# Substitutions in a minibinder against a HigA family antidote protein

The target is the HigA family addiction module antidote protein from a Chloroflexota bacterium.

Target sequence: MPMKSPPHPGDTVLVLCFEPFDLSITDAATHLKVDETYLAALCEGQDRITADLAVRLEQAFGGTAESWLRLQTAHDLELARSSTCDVERFEPAA

Starting binder sequence: GKEVTLLIFENNILRFEFDGKKPAVLILPEYDEEEENGEVIKFSGKPEVISTDKEIQEKLAKYFEKEEGVYAKSIEELLEIIEKVLNQ

The two are predicted to dock like this:
Amino acid sequence: MPMKSPPHPGDTVLVLCFEPFDLSITDAATHLKVDETYLAALCEGQDRITADLAVRLEQAFGGTAESWLRLQTAHDLELARSSTCDVERFEPAA
Amino acid sequence: GKEVTLLIFENNILRFEFDGKKPAVLILPEYDEEEENGEVIKFSGKPEVISTDKEIQEKLAKYFEKEEGVYAKSIEELLEIIEKVLNQ
């Protein structure tokens, strides 16, 4: 259950790219030439922005593929850091 | 002028809306969580801009490219800076 409308990368795609132009998931998937099931899962927060999608988003909507991937990376790191056990720093023998 | 409204700020992702209908996102670089002595925010790099609006993208990307170690006293001041830049 989401607690503070956390900004999943797919929600950002939905809010920035689809909603302002009244694009349905079906229409967006057709234009981007991607699998509709994948795109629906992404917008529901159940999948990730791939490099392939990031390039297609850049072509279709502007911005840069790199920025979309940084958005995904920031999300992935947040999840990993919030759930990762403590690991000791490696101390070389010398 | 046209207003900037904060929509979401979580974990260095700042989502805002310009002119009541133009959403955009800033990916904030690492900044000091200790916010020393009165909430000074100094970024270790350049914020990244994500927007489908060319005006927003160009103005903010250009602004952040020129500003080394962007400073603000708070997120509210950062939003005021964004609003000023977008109304130029």
């Amino acid at each position: 259950m989401p607690m503070k409308s956390p900004p999943h990368p797919g929600d950002t795609v939905l809010v920035l790219c689809f909603e302002p132009f009244d694009l349905s998931i079906t229409d967006a998937a057709t234009h981007l030439k991607v699998d509709e099931t994948y795109l629906a899962a992404l917008c529901e927060g159940q999948d990730r922005i791939t490099a392939d999608l990031a390039v297609r988003l850049e072509q279709a909507f502007g911005g840069t593929a790199e920025s979309w991937l940084r958005l995904q990376t920031a999300h992935d790191l947040e999840l990993a850091r919030s759930s990762t056990c403590d690991v000791e720093r490696f101390e070389p023998a010398a | 002028g046209k207003e900037v409204t904060l929509l979401i700020f979580e974990n260095n992702i700042l989502r805002f809306e310009f002119d009541g209908k133009k959403p955009a996102v800033l990916i904030l670089p690492e900044y000091d969580e200790e916010e020393e002595n009165g909430e000074v925010i100094k970024f270790s790099g350049k914020p990244e801009v994500i927007s489908t609006d060319k005006e927003i993208q160009e103005k903010l990307a250009k602004y952040f490219e020129k500003e080394e170690g962007v400073y603000a006293k708070s997120i509210e001041e950062l939003l005021e800076i964004i609003e000023k830049v977008l109304n130029q």

All structures and effects here are computed rather than measured, with each outcome drawn from a comparison of predicted interfaces.

## The sheet face and adjoining loops

The first candidate pairs T52P with E83K and is predicted to be unfavorable relative to the starting design, which remains the incumbent. Binder Thr52 lies in a loop against target Cys17, Phe21 and Phe61, while binder Glu83, in helix 2, makes no lasting contact. Proline removes a hydroxyl and constrains the backbone, which may disturb this loop, but the variant cannot be placed reliably on the target.

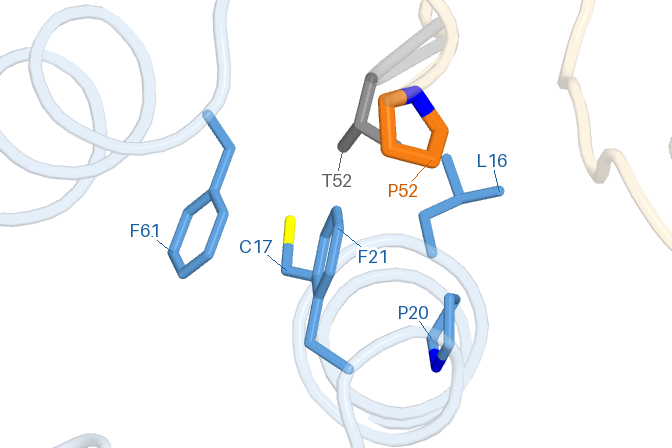
Binder substitution T52P near target Cys17, Phe21 and Phe61, with the old side chain gray, the new one orange and target residues blue. Throughout, dashed lines are the polar contacts of just the one model drawn; some don't hold up in repeat predictions, and the text doesn't count them.

For R15N with E48A, the predicted change in binding is a large decrease. Binder Arg15, on strand 2, forms a salt bridge with target Asp11, hydrogen-bonds to Thr12 and rests on Val15. Binder Glu48, on strand 4, pairs with target Arg70 and hydrogen-bonds to Ser67. The variant's pose is uncertain, but short, neutral replacements could preserve neither salt bridge.

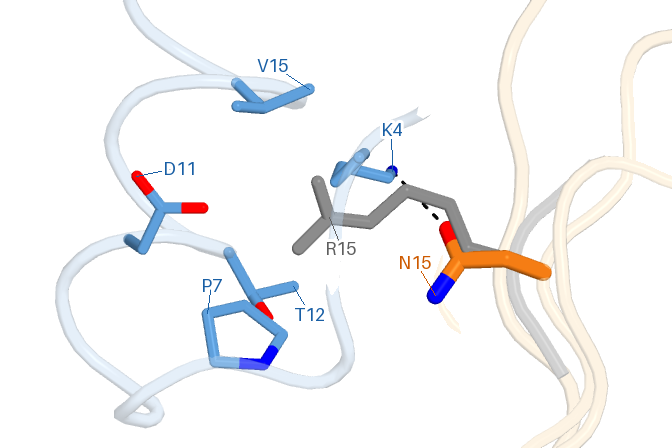
R15N beside target Asp11, Thr12 and Val15.

N11T with I27V is predicted to be harmful to binding. In its loop, binder Thr11 fails to keep the hydrogen bond and packing that Asn11 makes with target Glu78. On strand 3, binder Ile27 spans target Arg70 and Leu71, whereas the shorter valine reaches only Leu71. Binder Ile13 also leaves target Leu71, and binder Thr52 leaves target Cys17 and Phe21.

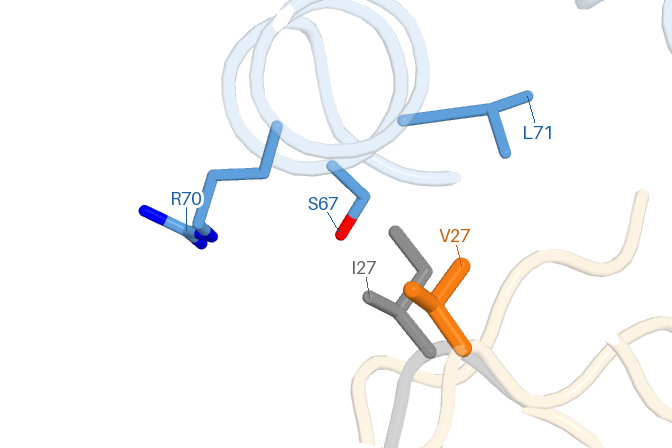
I27V beside target Ser67, Arg70 and Leu71.

In the variant carrying I27V and I50V, predicted recognition of the target is poorer. Binder Val27 again misses target Arg70. On strand 4, binder Val50 keeps target Ser67 and Trp68 but gives up the Leu16 and Leu71 contacts of isoleucine. Binder Thr52 gains a hydrogen bond to the target Leu16 backbone, but binder Pro23, Val25 and Glu48 each lose contact with part of the target. Trimming both isoleucines probably leaves this hydrophobic patch underfilled.

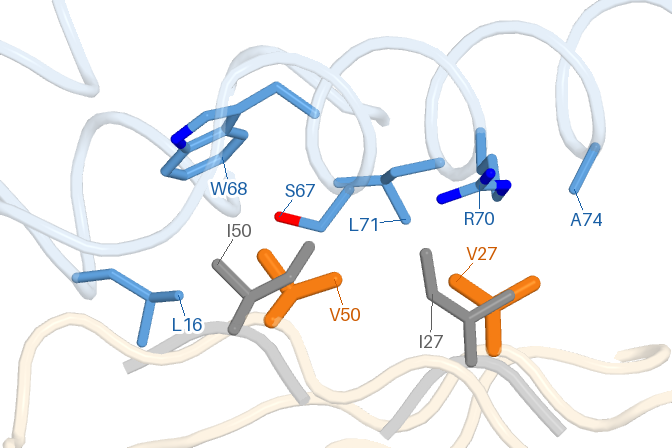
I50V and I27V among target Leu16, Ser67, Trp68, Arg70 and Leu71.

The predicted effect of P23D with E48L is strongly negative. Binder Pro23, on strand 3, lies against target Val15, Leu16 and Pro20, a nonpolar surface likely to suit aspartate poorly. Leucine at binder position 48 cannot pair with the charge of target Arg70. Both explanations are inferences, since no dependable pose emerges.

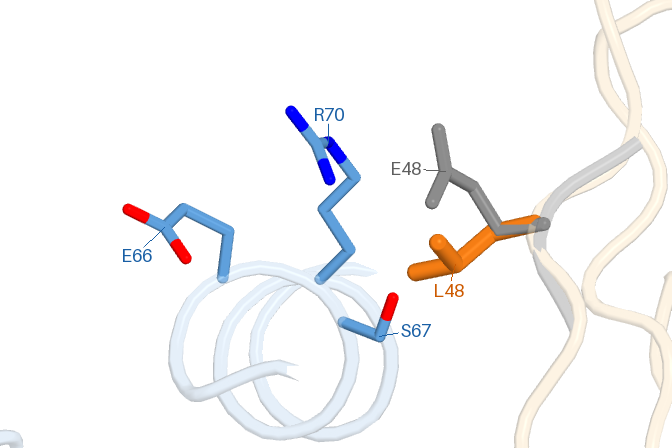
E48L near target Ser67 and Arg70, with the variant superimposed on the earlier design's pose.

## Strands 1 and 2 and the interface margins

I13W with Q57L gives a worse predicted binder. Binder Ile13, on strand 2, contacts target Leu71, while binder Gln57, in helix 1, only grazes target Gly63. The bulky indole may be hard to accommodate, but the variant's position is too uncertain to show a clash.

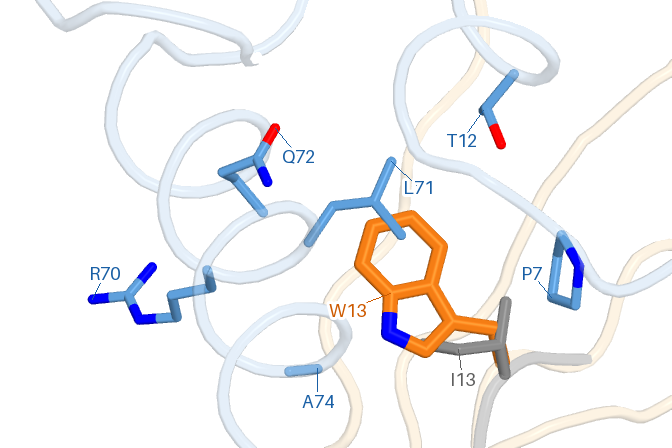
I13W near target Pro7, Thr12 and Leu71, with the variant superimposed on the earlier design's pose.

Combining I13V and S51M is predicted to be very unfavorable. Valine shortens the binder side chain that meets target Leu71, and methionine enlarges binder loop residue Ser51, which skims target Phe61 and Gly63. Lost packing and new crowding are both possible, and the modelled complex is too uncertain to distinguish them.

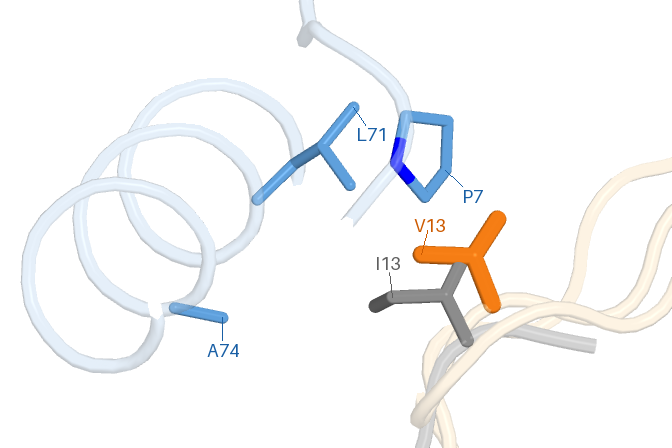
I13V near target Pro7, Leu71 and Ala74.

For I8S with K46P, the computed change in binding is a decrease. Binder Ile8, on strand 1, brushes target Ser5 and Pro7, and serine keeps only the light contact with Pro7. Neither lysine nor proline at binder loop position 46 engages the target consistently. These small differences do not readily explain the result.

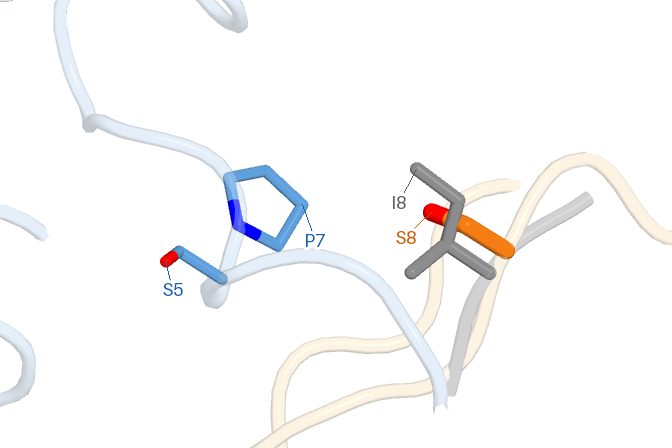
I8S beside target Ser5 and Pro7.

E10L with P23D is predicted to be very harmful to binding, and the variant has no trustworthy pose. Binder Glu10, on strand 1, makes only a glancing contact with target Pro7. Aspartate again replaces binder Pro23 at the nonpolar patch around target Val15. A second large loss casts suspicion on this substitution, although it is never tested alone.

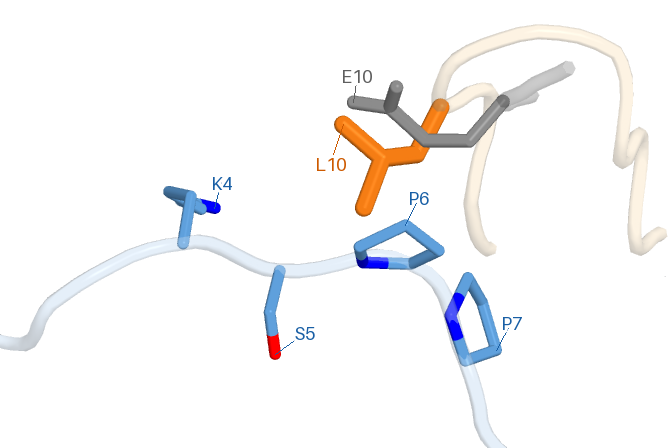
E10L beside target Lys4, Ser5, Pro6 and Pro7.

In the T52S and I56D variant, predicted recognition is much poorer. Serine keeps the hydroxyl of binder Thr52 but drops a methyl group near target Phe21 and Phe61. Binder Ile56, in helix 1, has no persistent target contact, so a charge there might act by unsettling the binder's own fold. The pose is unresolved, leaving the cause open.

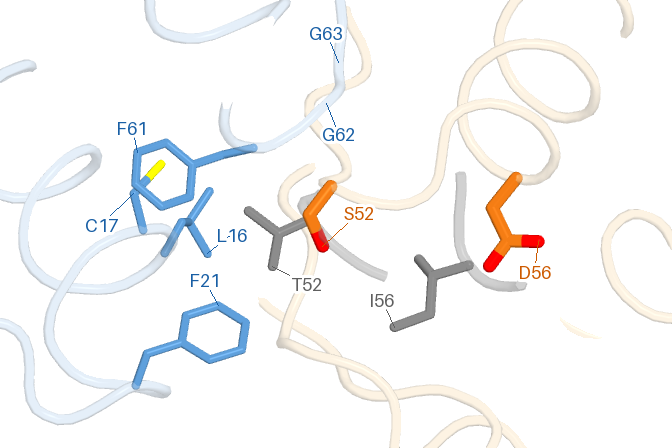
T52S and I56D, shown with target Leu16, Cys17, Phe21 and Phe61.

## The strands facing target Arg70 and Leu71

The computed effect of E48Q with T52P is strongly negative. Glutamine has roughly the shape of binder Glu48 but lacks the charge that complements target Arg70. Proline again alters the binder loop beside target Phe21 and Phe61. No reliable placement is found, and either change could contribute.

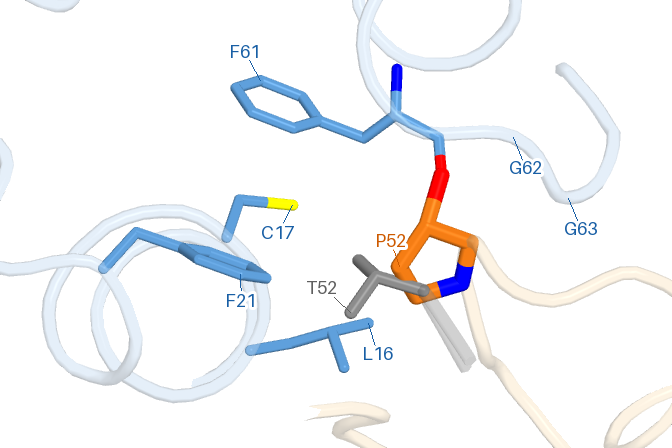
T52P near target Cys17, Phe21 and Phe61.

E10D with E48L yields a weaker predicted binder, in a shifted pose. Binder Asp10 loses the faint contact with target Pro7. Binder Leu48 still lies against target Arg70, but without the salt bridge or the hydrogen bond to Ser67, suggesting that packing alone is a poor replacement for glutamate. Binder Thr52 picks up target Leu16, while binder Ile13, Arg15 and Pro23 lose their links to target Leu71, Thr12 and Pro20, respectively.

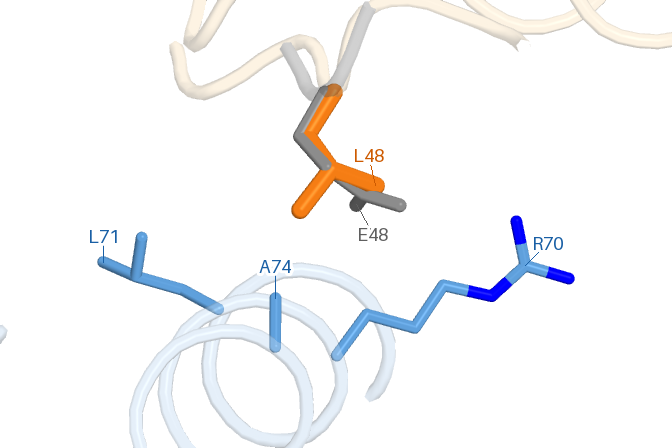
E48L near target Arg70 and Leu71, with the earlier binder superimposed on the new pose.

The pairing of I13L and I27V is predicted to be unfavorable. Both binder isoleucines contact target Leu71, from neighboring strands. The replacements stay hydrophobic but change branching and length, so shape may matter here, although the variant's contacts cannot be assigned with confidence.

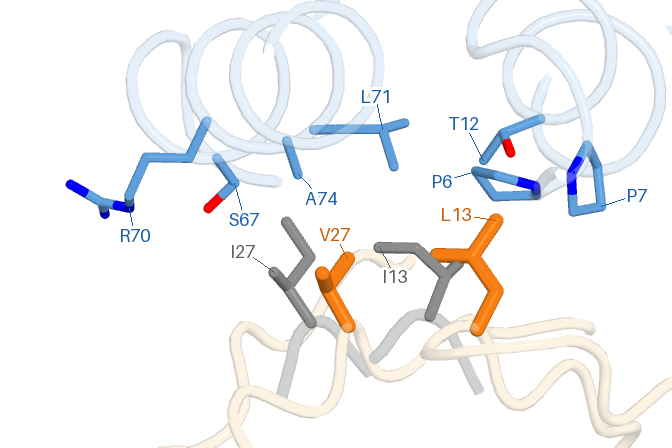
I13L and I27V around target Arg70 and Leu71.

For V25A with I27V, the modelled change in binding is a decrease. Both substitutions shrink side chains on binder strand 3, where Val25 covers target Leu16 and Ile27 covers target Arg70 and Leu71. Reduced nonpolar burial is a plausible cause, but there is no settled pose to confirm it.

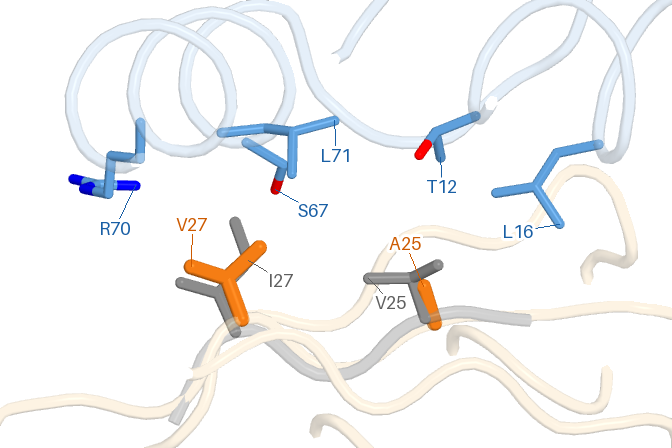
I27V and V25A near target Leu16, Arg70 and Leu71.

## Contacts along target residues 4 to 21

P23K with T52S is predicted to be beneficial to binding, and this candidate becomes the incumbent. Binder Lys23 keeps target Val15 but releases Leu16 and Pro20. Binder Ser52 retains target Phe21 and Phe61, gives up Cys17 and forms a hydrogen bond to the Leu16 backbone. Binder Asn11 also stops packing against target Glu78. The new hydrogen bond may help, though neither substitution is isolated. Serine is evidently tolerated in this setting, which points to I56D as the likelier liability in the earlier pairing.

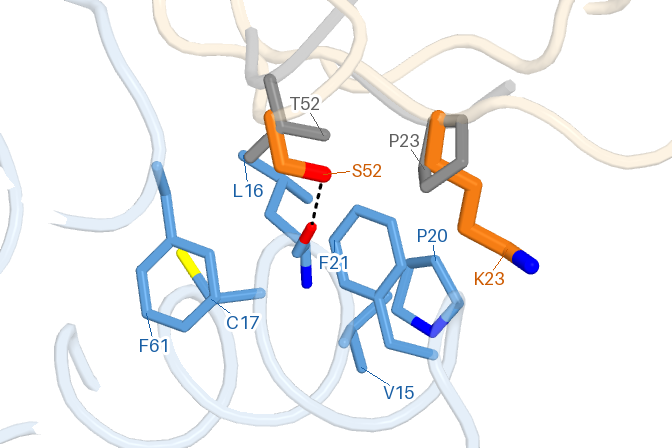
T52S and P23K near target Val15, Leu16, Phe21 and Phe61.

In the variant that adds I8V and I13Y, predicted recognition is much better, and both substitutions are carried forward in the new incumbent. Binder Val8 rests on target Pro7, as Ile8 does in the preceding design. Binder Tyr13 keeps target Leu71, extends over Pro6, Pro7 and Thr12, and hydrogen-bonds to Thr12. Binder Arg15 loses its own hydrogen bond to that threonine, while binder Asn11 gains contact with target Pro6.

Aromatic rings pack well against prolines, and the contacts suggest that tyrosine supplies much of the gain, although it arrives together with Val8. The earlier tryptophan result hints that aromaticity alone is insufficient and that ring size and the hydroxyl also count.

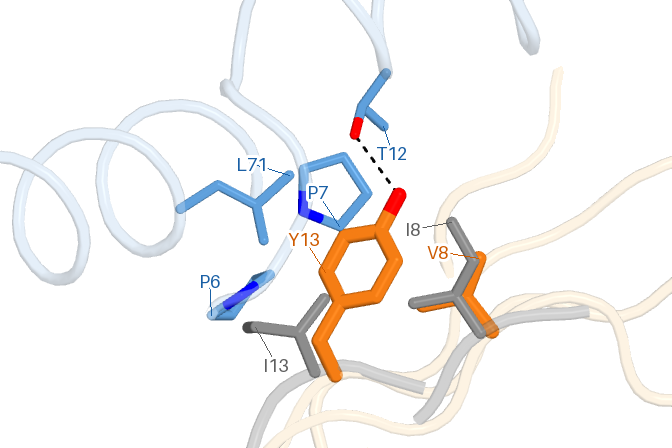
I13Y and I8V beside target Pro6, Pro7, Thr12 and Leu71.

The predicted effect of K23Q with I27V on this incumbent is negative. Binder Gln23 only skims target Val15 and Leu16, where lysine packs against Val15. Binder Ile27 now spans target Ser67, Arg70 and Leu71, and valine keeps only Leu71. A new contact between binder Gln57 and target Gly63 apparently does not compensate.

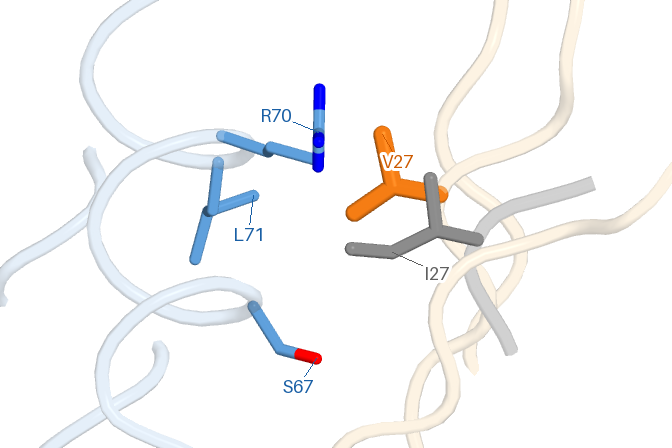
I27V beside target Ser67, Arg70 and Leu71.

E10Y with R15Q makes a much worse predicted binder than the incumbent. Binder Tyr10 keeps the packing that Glu10 now makes with target Lys4, Ser5 and Pro6, and adds packing and a hydrogen bond with target Glu78. Binder Gln15, however, loses the salt bridge to target Asp11 and scarcely reaches Val15, while binder Asn11 leaves target Pro6. The loss of arginine seems the likelier cause, consistent with the R15N candidate.

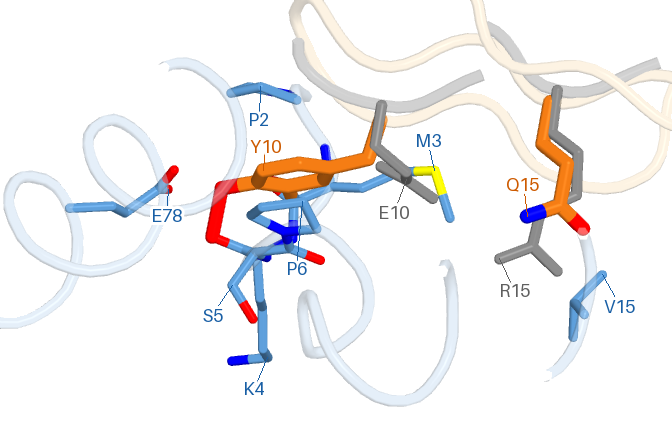
E10Y and R15Q with target Lys4, Ser5, Pro6, Val15 and Glu78.

Y13H with S51A is predicted to be very unfavorable relative to the incumbent. Binder His13 still covers target Pro6 and Pro7 but loses Leu71 and Thr12, including the hydrogen bond. Binder Arg15 regains its hydrogen bond to target Thr12, and binder Ala51, like serine, only brushes target Phe61. The smaller ring probably cannot bridge the prolines and Leu71 as tyrosine does.

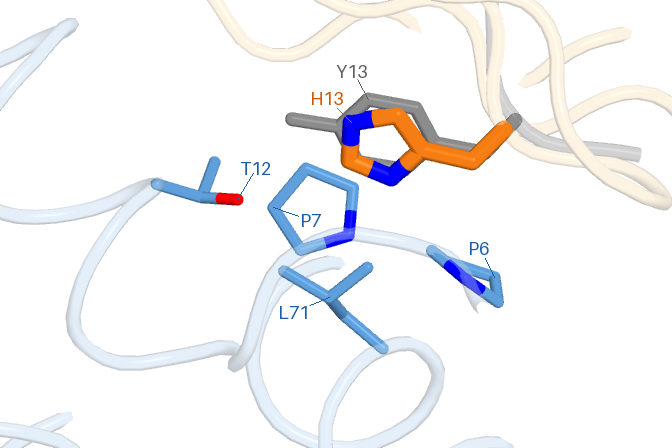
Y13H beside target Pro6, Pro7, Thr12 and Leu71.

## The interface as a whole

The best design carries I8V, I13Y, P23K and T52S. It is predicted to bind far better than the starting design, and its interface is modelled with confidence.

Final binder sequence: GKEVTLLVFENNYLRFEFDGKKKAVLILPEYDEEEENGEVIKFSGKPEVISSDKEIQEKLAKYFEKEEGVYAKSIEELLEIIEKVLNQ

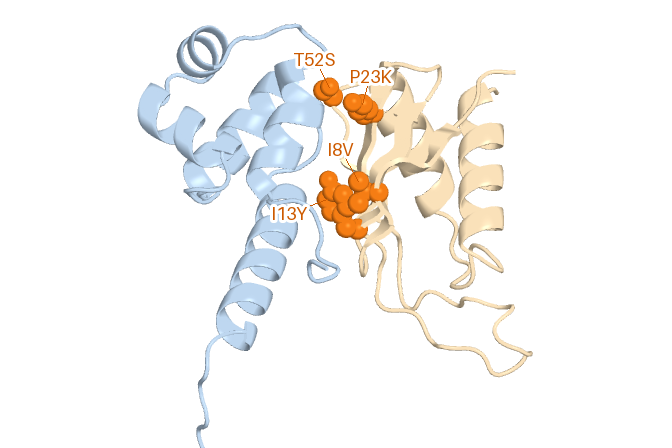
The final complex, with the target pale blue, the binder pale orange and side chains that differ from the start as orange spheres.

The predictions favor a binder sheet with a well-filled hydrophobic center and complementary charges on either side. Because substitutions come in pairs, each preference is an inference. Tyrosine at binder position 13 links target Pro6 and Pro7 to Leu71 and hydrogen-bonds to Thr12. Binder Val25, Ile27 and Ile50 cover the surface formed by target Leu16, Ser67, Trp68, Arg70 and Leu71. Binder position 15 favors arginine for target Asp11, and position 48 favors glutamate for target Arg70 and Ser67.

At the margins, binder Val8, Glu10 and Asn11 lie along target residues Lys4 to Pro7. The long side chain of binder Lys23 suits target Val15, and the small, polar binder Ser52 bonds to the target Leu16 backbone beside Phe21.

The predictions argue against neutralizing binder Arg15 or Glu48, shortening its central hydrophobic side chains, or replacing its Tyr13 with histidine. Aspartate at binder position 23 or 56 and proline at position 52 also appear only in candidates with poorer predicted binding.